Editing a nanobody against 6-carboxy-5,6,7,8-tetrahydropterin synthase

The target was 6-carboxy-5,6,7,8-tetrahydropterin synthase from Planctomycetota, possibly a single domain of it: MSLTIMRRIRFCAGHRLLRHGGMCEHFHGHNYVADFFVEGDSQDEVGRVVDFSELKRRVKGWIDENWDHAFLISHEDDNARKALEMVEPSRFYVLPYNPTAENMAKYLLEEVCPQVLDGSGANAVSVRIWETQDSYAEASVDQNSGQTSVGSAISSAEF

The starting nanobody, numbered sequentially along its chain, was: QVQLVESGGGVVQPGRSLRLSCAASGSVDSIKFMGWYRQAPGKQRELVASIFTSTGVTNYADSVKGRFTISRDNSKNTMYLQMNSLKPEDTAVYYCYALTNLFVRSRRDRVYDYWGQGTQVTVSS

Folding the sequences together gives this model.
Amino acid sequence: MSLTIMRRIRFCAGHRLLRHGGMCEHFHGHNYVADFFVEGDSQDEVGRVVDFSELKRRVKGWIDENWDHAFLISHEDDNARKALEMVEPSRFYVLPYNPTAENMAKYLLEEVCPQVLDGSGANAVSVRIWETQDSYAEASVDQNSGQTSVGSAISSAEF
Amino acid sequence: QVQLVESGGGVVQPGRSLRLSCAASGSVDSIKFMGWYRQAPGKQRELVASIFTSTGVTNYADSVKGRFTISRDNSKNTMYLQMNSLKPEDTAVYYCYALTNLFVRSRRDRVYDYWGQGTQVTVSS
Repeated sequence: MSLTIMRRIRFCAGHRLLRHGGMCEHFHGHNYVADFFVEGDSQDEVGRVVDFSELKRRVKGWIDENWDHAFLISHEDDNARKALEMVEPSRFYVLPYNPTAENMAKYLLEEVCPQVLDGSGANAVSVRIWETQDSYAEASVDQNSGQTSVGSAISSAEF
Repeated sequence: QVQLVESGGGVVQPGRSLRLSCAASGSVDSIKFMGWYRQAPGKQRELVASIFTSTGVTNYADSVKGRFTISRDNSKNTMYLQMNSLKPEDTAVYYCYALTNLFVRSRRDRVYDYWGQGTQVTVSS
């Protein structure tokens, strides 16, 4: 039996989508929300899967250091990189793919969470990225295959 | 700095196999993501397969899923692409690729991606 808990982290970041062909191809930003869904196989002596404060410290710490107040760009986006490098000071994060909400969720689930949750006794099973309060993208571990699946949904959320 | 050297390309008949190798040298501990791109004449480069060095998570383009397998030998700092059931559509120059230092601050020397020189794969009758 496993128990699931969730931690929500808010941050702001800029980006643009290379080869989008629409409005997202312009530089723009969002007040993002990242929801981390975490499972563990056991509970401590007070009944917790993992301390909520410890979960927050691990995932928020990474976001604060890497994505908060940064621009996210694809490694293929030479023009965005050159533009950002002309501004001092500047901070940006290079992704191995276009920084869509789907790919941001996938990156957090596949690359970030395994490292920041190492030794915690818990594992991330999905991550949601909200660009607005109306919609999110979600990356999840398929429990049967262990592979990541990505989808998006329209939802009304109060932040 | 990181240097990437590909090998293993060639000319093969449809349905045959090839294995590409990419040897990394230099500041290899800084590499966080490796992959194989290919570029056919008149087309844009496309990511074919990739691997995160820390987590070992792999990803594949839909056109190669089930036929290609990426792997890495950490002791030799070498990445491989096993290409099975090759089709004429797989004909391209294949490039080894690596990303380092994903987080970039206000510094002038911000080299974060590295490319090999490419190796030709030709699949024809």

All structures and outcomes here were computational predictions, so every verdict on binding was computed rather than measured.

We began at the base of the binder's CDR3, where tyrosine 97 to histidine ranked lower than the starting design. Both rings lay against the target's His75 and hydrogen-bonded to it, so the contacts did not explain the drop. The start remained the incumbent, the best design so far.

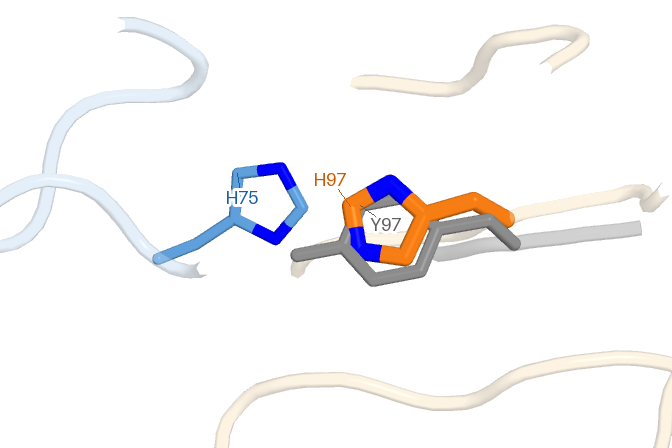
Tyrosine 97 to histidine beside the target's His75, with the old side chain gray, the new one orange and target residues blue. Only one of the repeated predictions is pictured each time, with dashes for its possible hydrogen bonds; the description keeps to bonds found in a majority of the models.

Leucine 99 to phenylalanine, in CDR3, was disfavored by the calculation. The leucine had rested against the target's loop residues His75 and Pro96. The variant could not be placed reliably, perhaps because a rigid ring needed more room there.

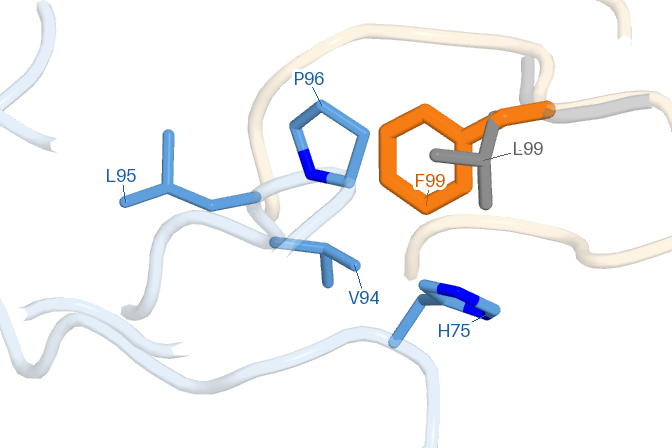
Leucine 99 to phenylalanine, laid onto the earlier design's pose, with the target's His75, Val94, Leu95 and Pro96.

Further along CDR3, leucine 102 to phenylalanine gave a poorer predicted binder. Either residue touched the target's Tyr93 and made a main-chain hydrogen bond with Val94, on a target strand. The binder's Asp113 gained a salt bridge to Arg81, but its Leu99 and Tyr112 slipped off His75, suggesting that the ring shifted the loop.

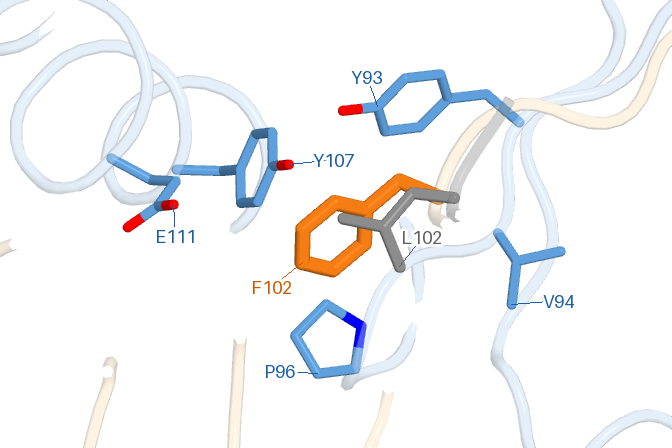
Leucine 102 to phenylalanine near the target's Tyr93, Val94, Pro96, Tyr107 and Glu111.

Predicted affinity decreased with tyrosine 112 to valine, also in CDR3. The tyrosine had spanned the target's His75, Arg81 and Val94 and hydrogen-bonded to the arginine, which the short valine only grazed. The salt bridge from the binder's Asp113 to Arg81 appeared again, but apparently could not compensate.

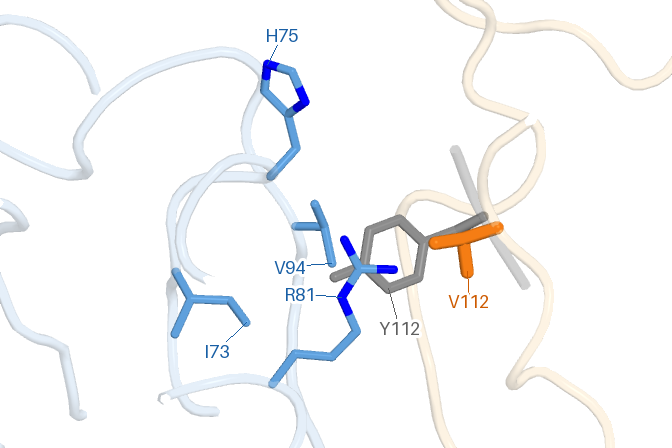
Tyrosine 112 to valine among the target's Ile73, His75, Arg81 and Val94.

The next variant combined phenylalanine 33 to methionine in CDR1 with leucine 102 to lysine, phenylalanine 103 to glycine and arginine 110 to alanine in CDR3, and it ranked lower. The original side chains had touched the target's Pro96, its strand at Arg91 and Tyr93, and its acidic Glu85 and Glu88. No dependable complex emerged, and no single edit could be blamed.

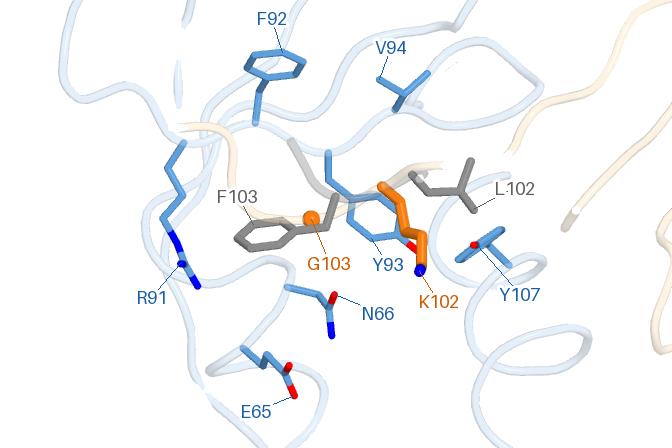
Phenylalanine 103 to glycine and leucine 102 to lysine, with the target's Glu65, Asn66, Arg91 to Val94 and Tyr107.

Leucine 102 to methionine left predicted affinity essentially unchanged. Methionine kept the contacts with the target's Tyr93 and Val94 and reached Tyr107, while the binder's Leu99 lost His75. A flexible aliphatic chain seemed acceptable here, but the edit was not kept.

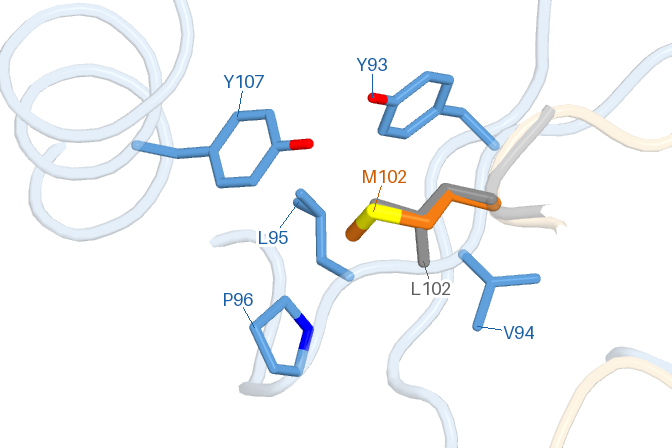
Leucine 102 to methionine beside the target's Tyr93 to Pro96 and Tyr107.

In CDR2, serine 54 to valine ranked about level with the incumbent, which stayed in place. Hydrogen bonds to Glu111 and Gln115, on a target helix, gave way to simple contact with Gln115. Those bonds may have been worth little, as is common where water competes for them.

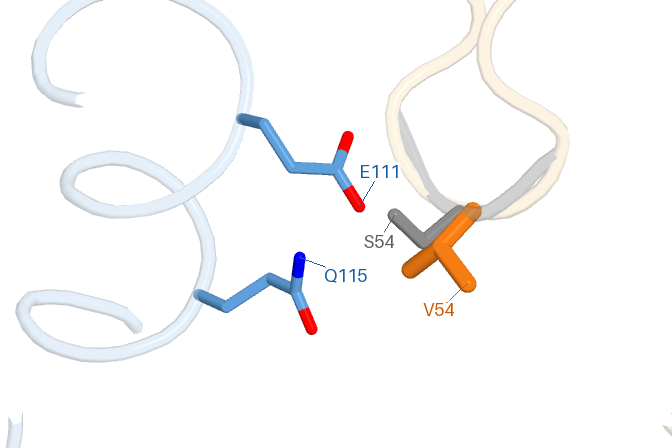
Serine 54 to valine next to the target's Glu111 and Gln115.

Tyrosine 112 to glutamate was computed to be unfavorable. Although an acid might have paired with the target's Arg81, it found no lasting partner, and contacts shifted elsewhere, with the binder's Leu99 leaving Pro96 and its Phe103 leaving Arg91. As with valine, losing the ring's broad contact was the likely cost.

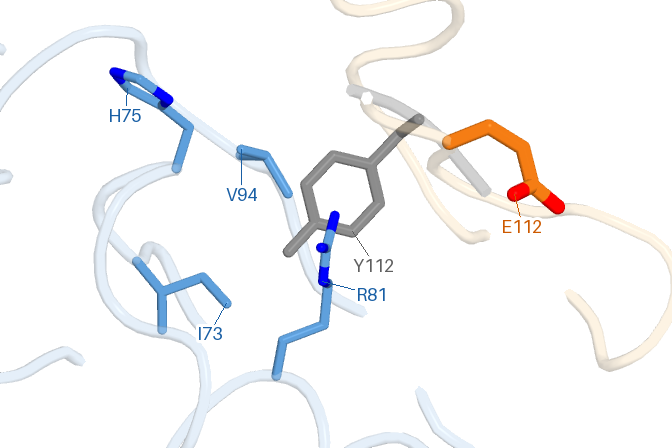
Tyrosine 112 to glutamate among the target's Ile73, His75, Arg81 and Val94.

Back in CDR2, phenylalanine 52 to tyrosine ranked far lower. The phenylalanine had sat against the target's Pro96, Tyr107 and Glu111, and the variant had no trustworthy pose. Since only a hydroxyl was added, the site may have had little room for extra bulk or polarity.

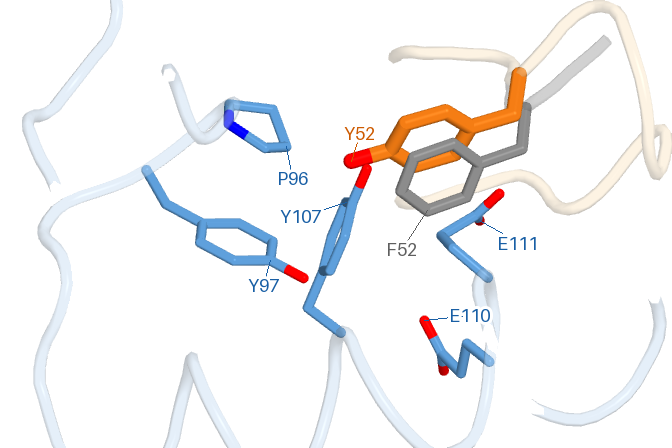
Phenylalanine 52 to tyrosine facing the target's Pro96, Tyr97, Tyr107, Glu110 and Glu111.

Then came phenylalanine 52 to leucine, tyrosine 97 to valine, valine 104 to tyrosine and aspartate 113 to lysine, which together were favored by the calculation and became the incumbent. In CDR3, Tyr104 kept valine's contact and main-chain bond with the target's Phe92, while adding Glu85, Ser90 and a hydrogen bond to Glu88. Lys113, replacing an aspartate that had scarcely reached His75, bonded to that target residue's backbone and formed a salt bridge with Asp78.

The smaller Leu52 touched only the target's Glu111. Val97 let go of His75, but the binder's Phe33 and Leu47 now met it. The gain belonged to the set as a whole.

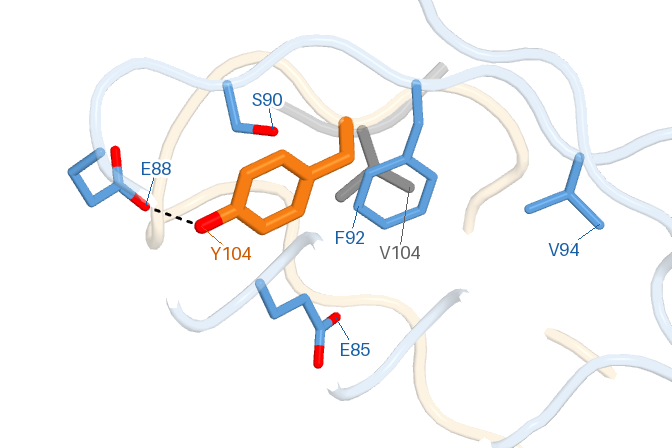
Valine 104 to tyrosine with the target's Glu85, Glu88, Ser90, Phe92 and Val94.

On this new background, leucine 52 to phenylalanine made a far poorer predicted binder. The ring recovered the target's Pro96 and Tyr107, yet in CDR3 Leu102 lost side-chain contact with Val94 and Val111 lost Arg81. This reversal isolated leucine as important in this setting, possibly because less bulk let the rest of the binder settle.

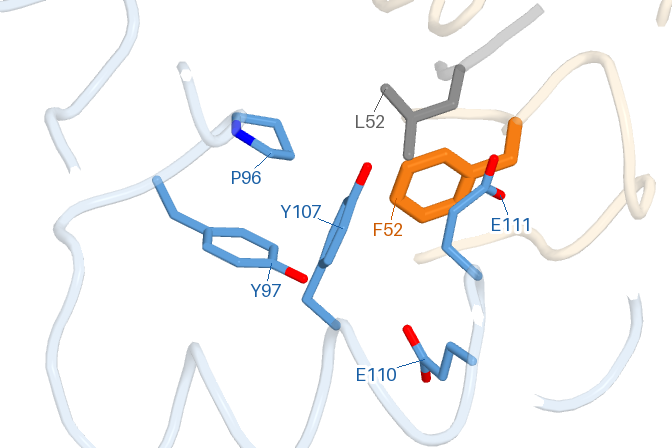
Leucine 52 to phenylalanine facing the target's Pro96, Tyr97, Tyr107, Glu110 and Glu111.

With phenylalanine 103 to isoleucine, predicted affinity increased, and the edit was carried forward. Isoleucine kept the target's Asn66 and Tyr93 but gave up Glu65, whose backbone now accepted a hydrogen bond from the binder's Arg105. The smaller side chain may have let that arginine approach, even though it came near the target's like-charged Arg91.

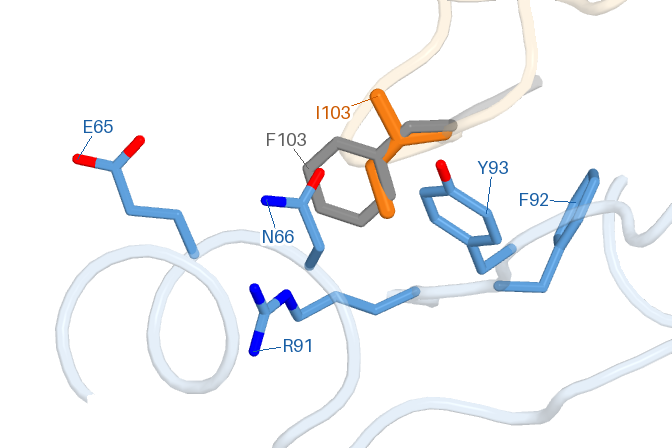
Phenylalanine 103 to isoleucine near the target's Glu65, Asn66 and Arg91 to Tyr93.

A variant with leucine 52 to arginine, threonine 55 to valine, asparagine 59 to glycine and leucine 102 to phenylalanine was strongly disfavored by the calculation. Its pose was uncertain. The edits put a long charged chain near the target's Glu111, removed the threonine hydroxyl bonded to it, stripped a contact with the target's Tyr97 and enlarged the residue beside Tyr93 and Val94. Their effects could not be separated.

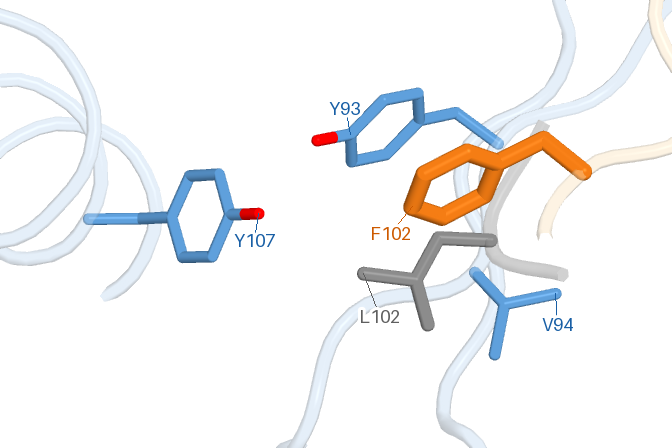
Leucine 102 to phenylalanine beside the target's Tyr93, Val94 and Tyr107.

Tyrosine 104 to leucine ranked far below the incumbent and gave no reliable pose. Leucine had neither the flat ring that covered the target's Glu85, Ser90 and Phe92 nor a hydroxyl for Glu88. Valine had served in the starting design, but this version of the interface seemed to depend on tyrosine.

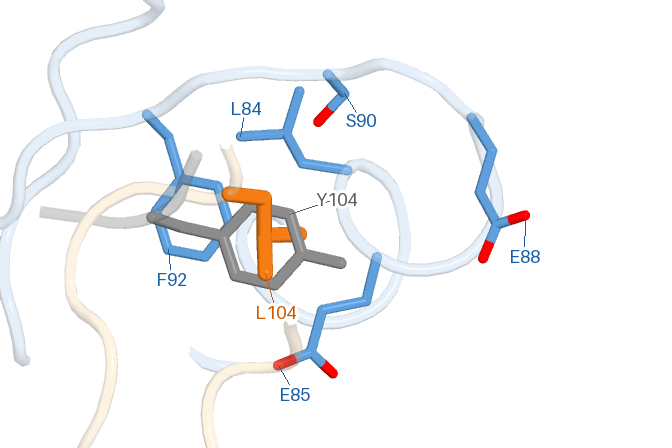
Tyrosine 104 to leucine among the target's Leu84, Glu85, Glu88, Ser90 and Phe92.

Valine 57 to tyrosine, in CDR2, produced a better predicted binder and the new incumbent. Valine had touched only the target's Glu110. Tyrosine spread across the target's Tyr97, Tyr107, Glu110 and Glu111, hydrogen-bonding to Tyr97 and Glu110. That coverage of helix and loop presumably outweighed the losses elsewhere, where the binder's Ser54 released Glu111, Leu102 left Tyr93 and Ile103 left Asn66.

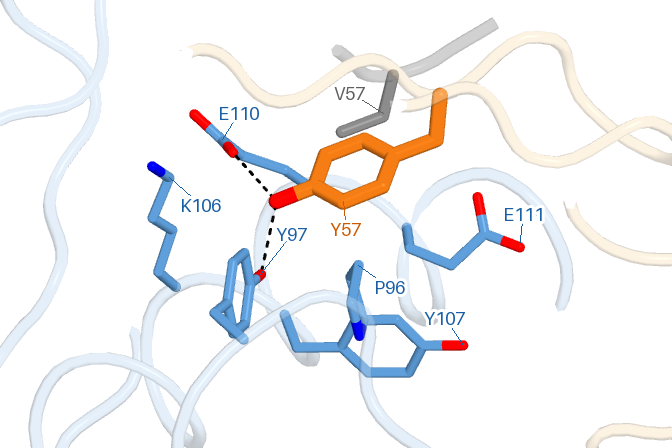
Valine 57 to tyrosine with the target's Pro96, Tyr97, Lys106, Tyr107, Glu110 and Glu111.

The CDR3 edit arginine 105 to leucine was computed to be unfavorable. Arginine had made a salt bridge with the target's Glu65 and hydrogen bonds to its backbone and to Asn66, whereas leucine merely leaned on Arg91. Those polar links were apparently worth more than relief from the neighboring positive charge.

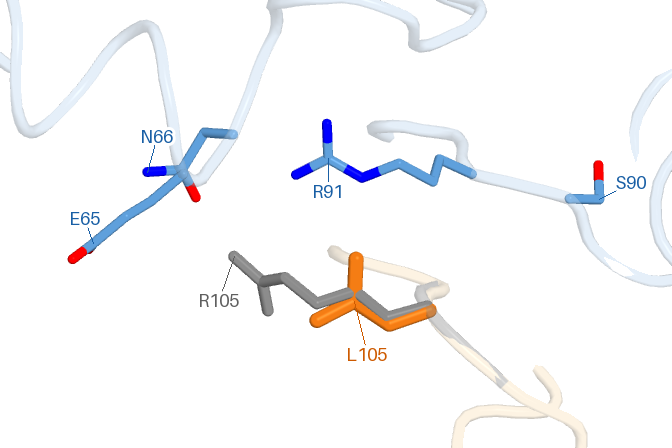
Arginine 105 to leucine near the target's Glu65, Asn66, Ser90 and Arg91.

The best design overall therefore carried Leu52, Tyr57, Val97, Ile103, Tyr104 and Lys113. It ranked far higher than the start and had a confidently modelled interface.

Its sequence was: QVQLVESGGGVVQPGRSLRLSCAASGSVDSIKFMGWYRQAPGKQRELVASILTSTGYTNYADSVKGRFTISRDNSKNTMYLQMNSLKPEDTAVYYCVALTNLIYRSRRDRVYKYWGQGTQVTVSS

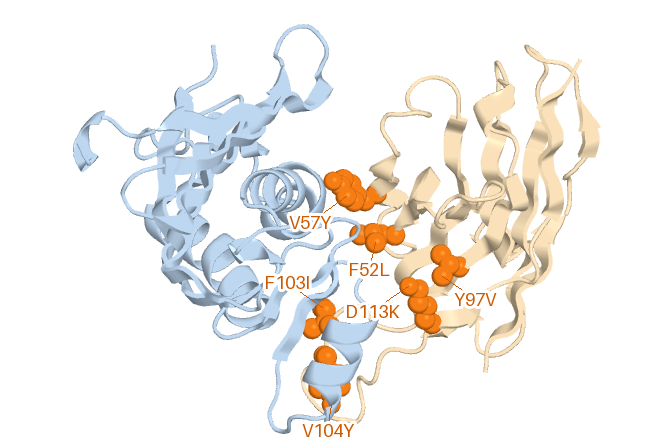
The whole final complex, with the target pale blue, the binder pale orange and side chains that differ from the start as orange spheres.

So what did this target want? The predictions favored a CDR3 that paired its main chain at positions 102 and 104 with the target's Val94 and Phe92. Along that stretch they favored leucine at 102, with methionine tolerated, isoleucine at 103, tyrosine at 104 reaching the target's Glu88, and arginine at 105 facing its Glu65. In CDR2 they favored a compact leucine at 52 and a tyrosine at 57 against the target's acidic helix, with Thr55 bonded to Glu111. The binder's Phe33, Tyr37 and Leu47 surrounded the target's His75, and Lys113 met Asp78, although none of these was tested alone.

The calculations argued against aromatic rings at binder positions 52, 99 and 102, and against leucine at 104 or 105. Replacing Tyr112 also cost predicted affinity in the starting design, though it was no longer a main contact in the final one. Overall, the models favored large side chains where they also made hydrogen bonds to the target, and smaller aliphatic ones at the positions beside them.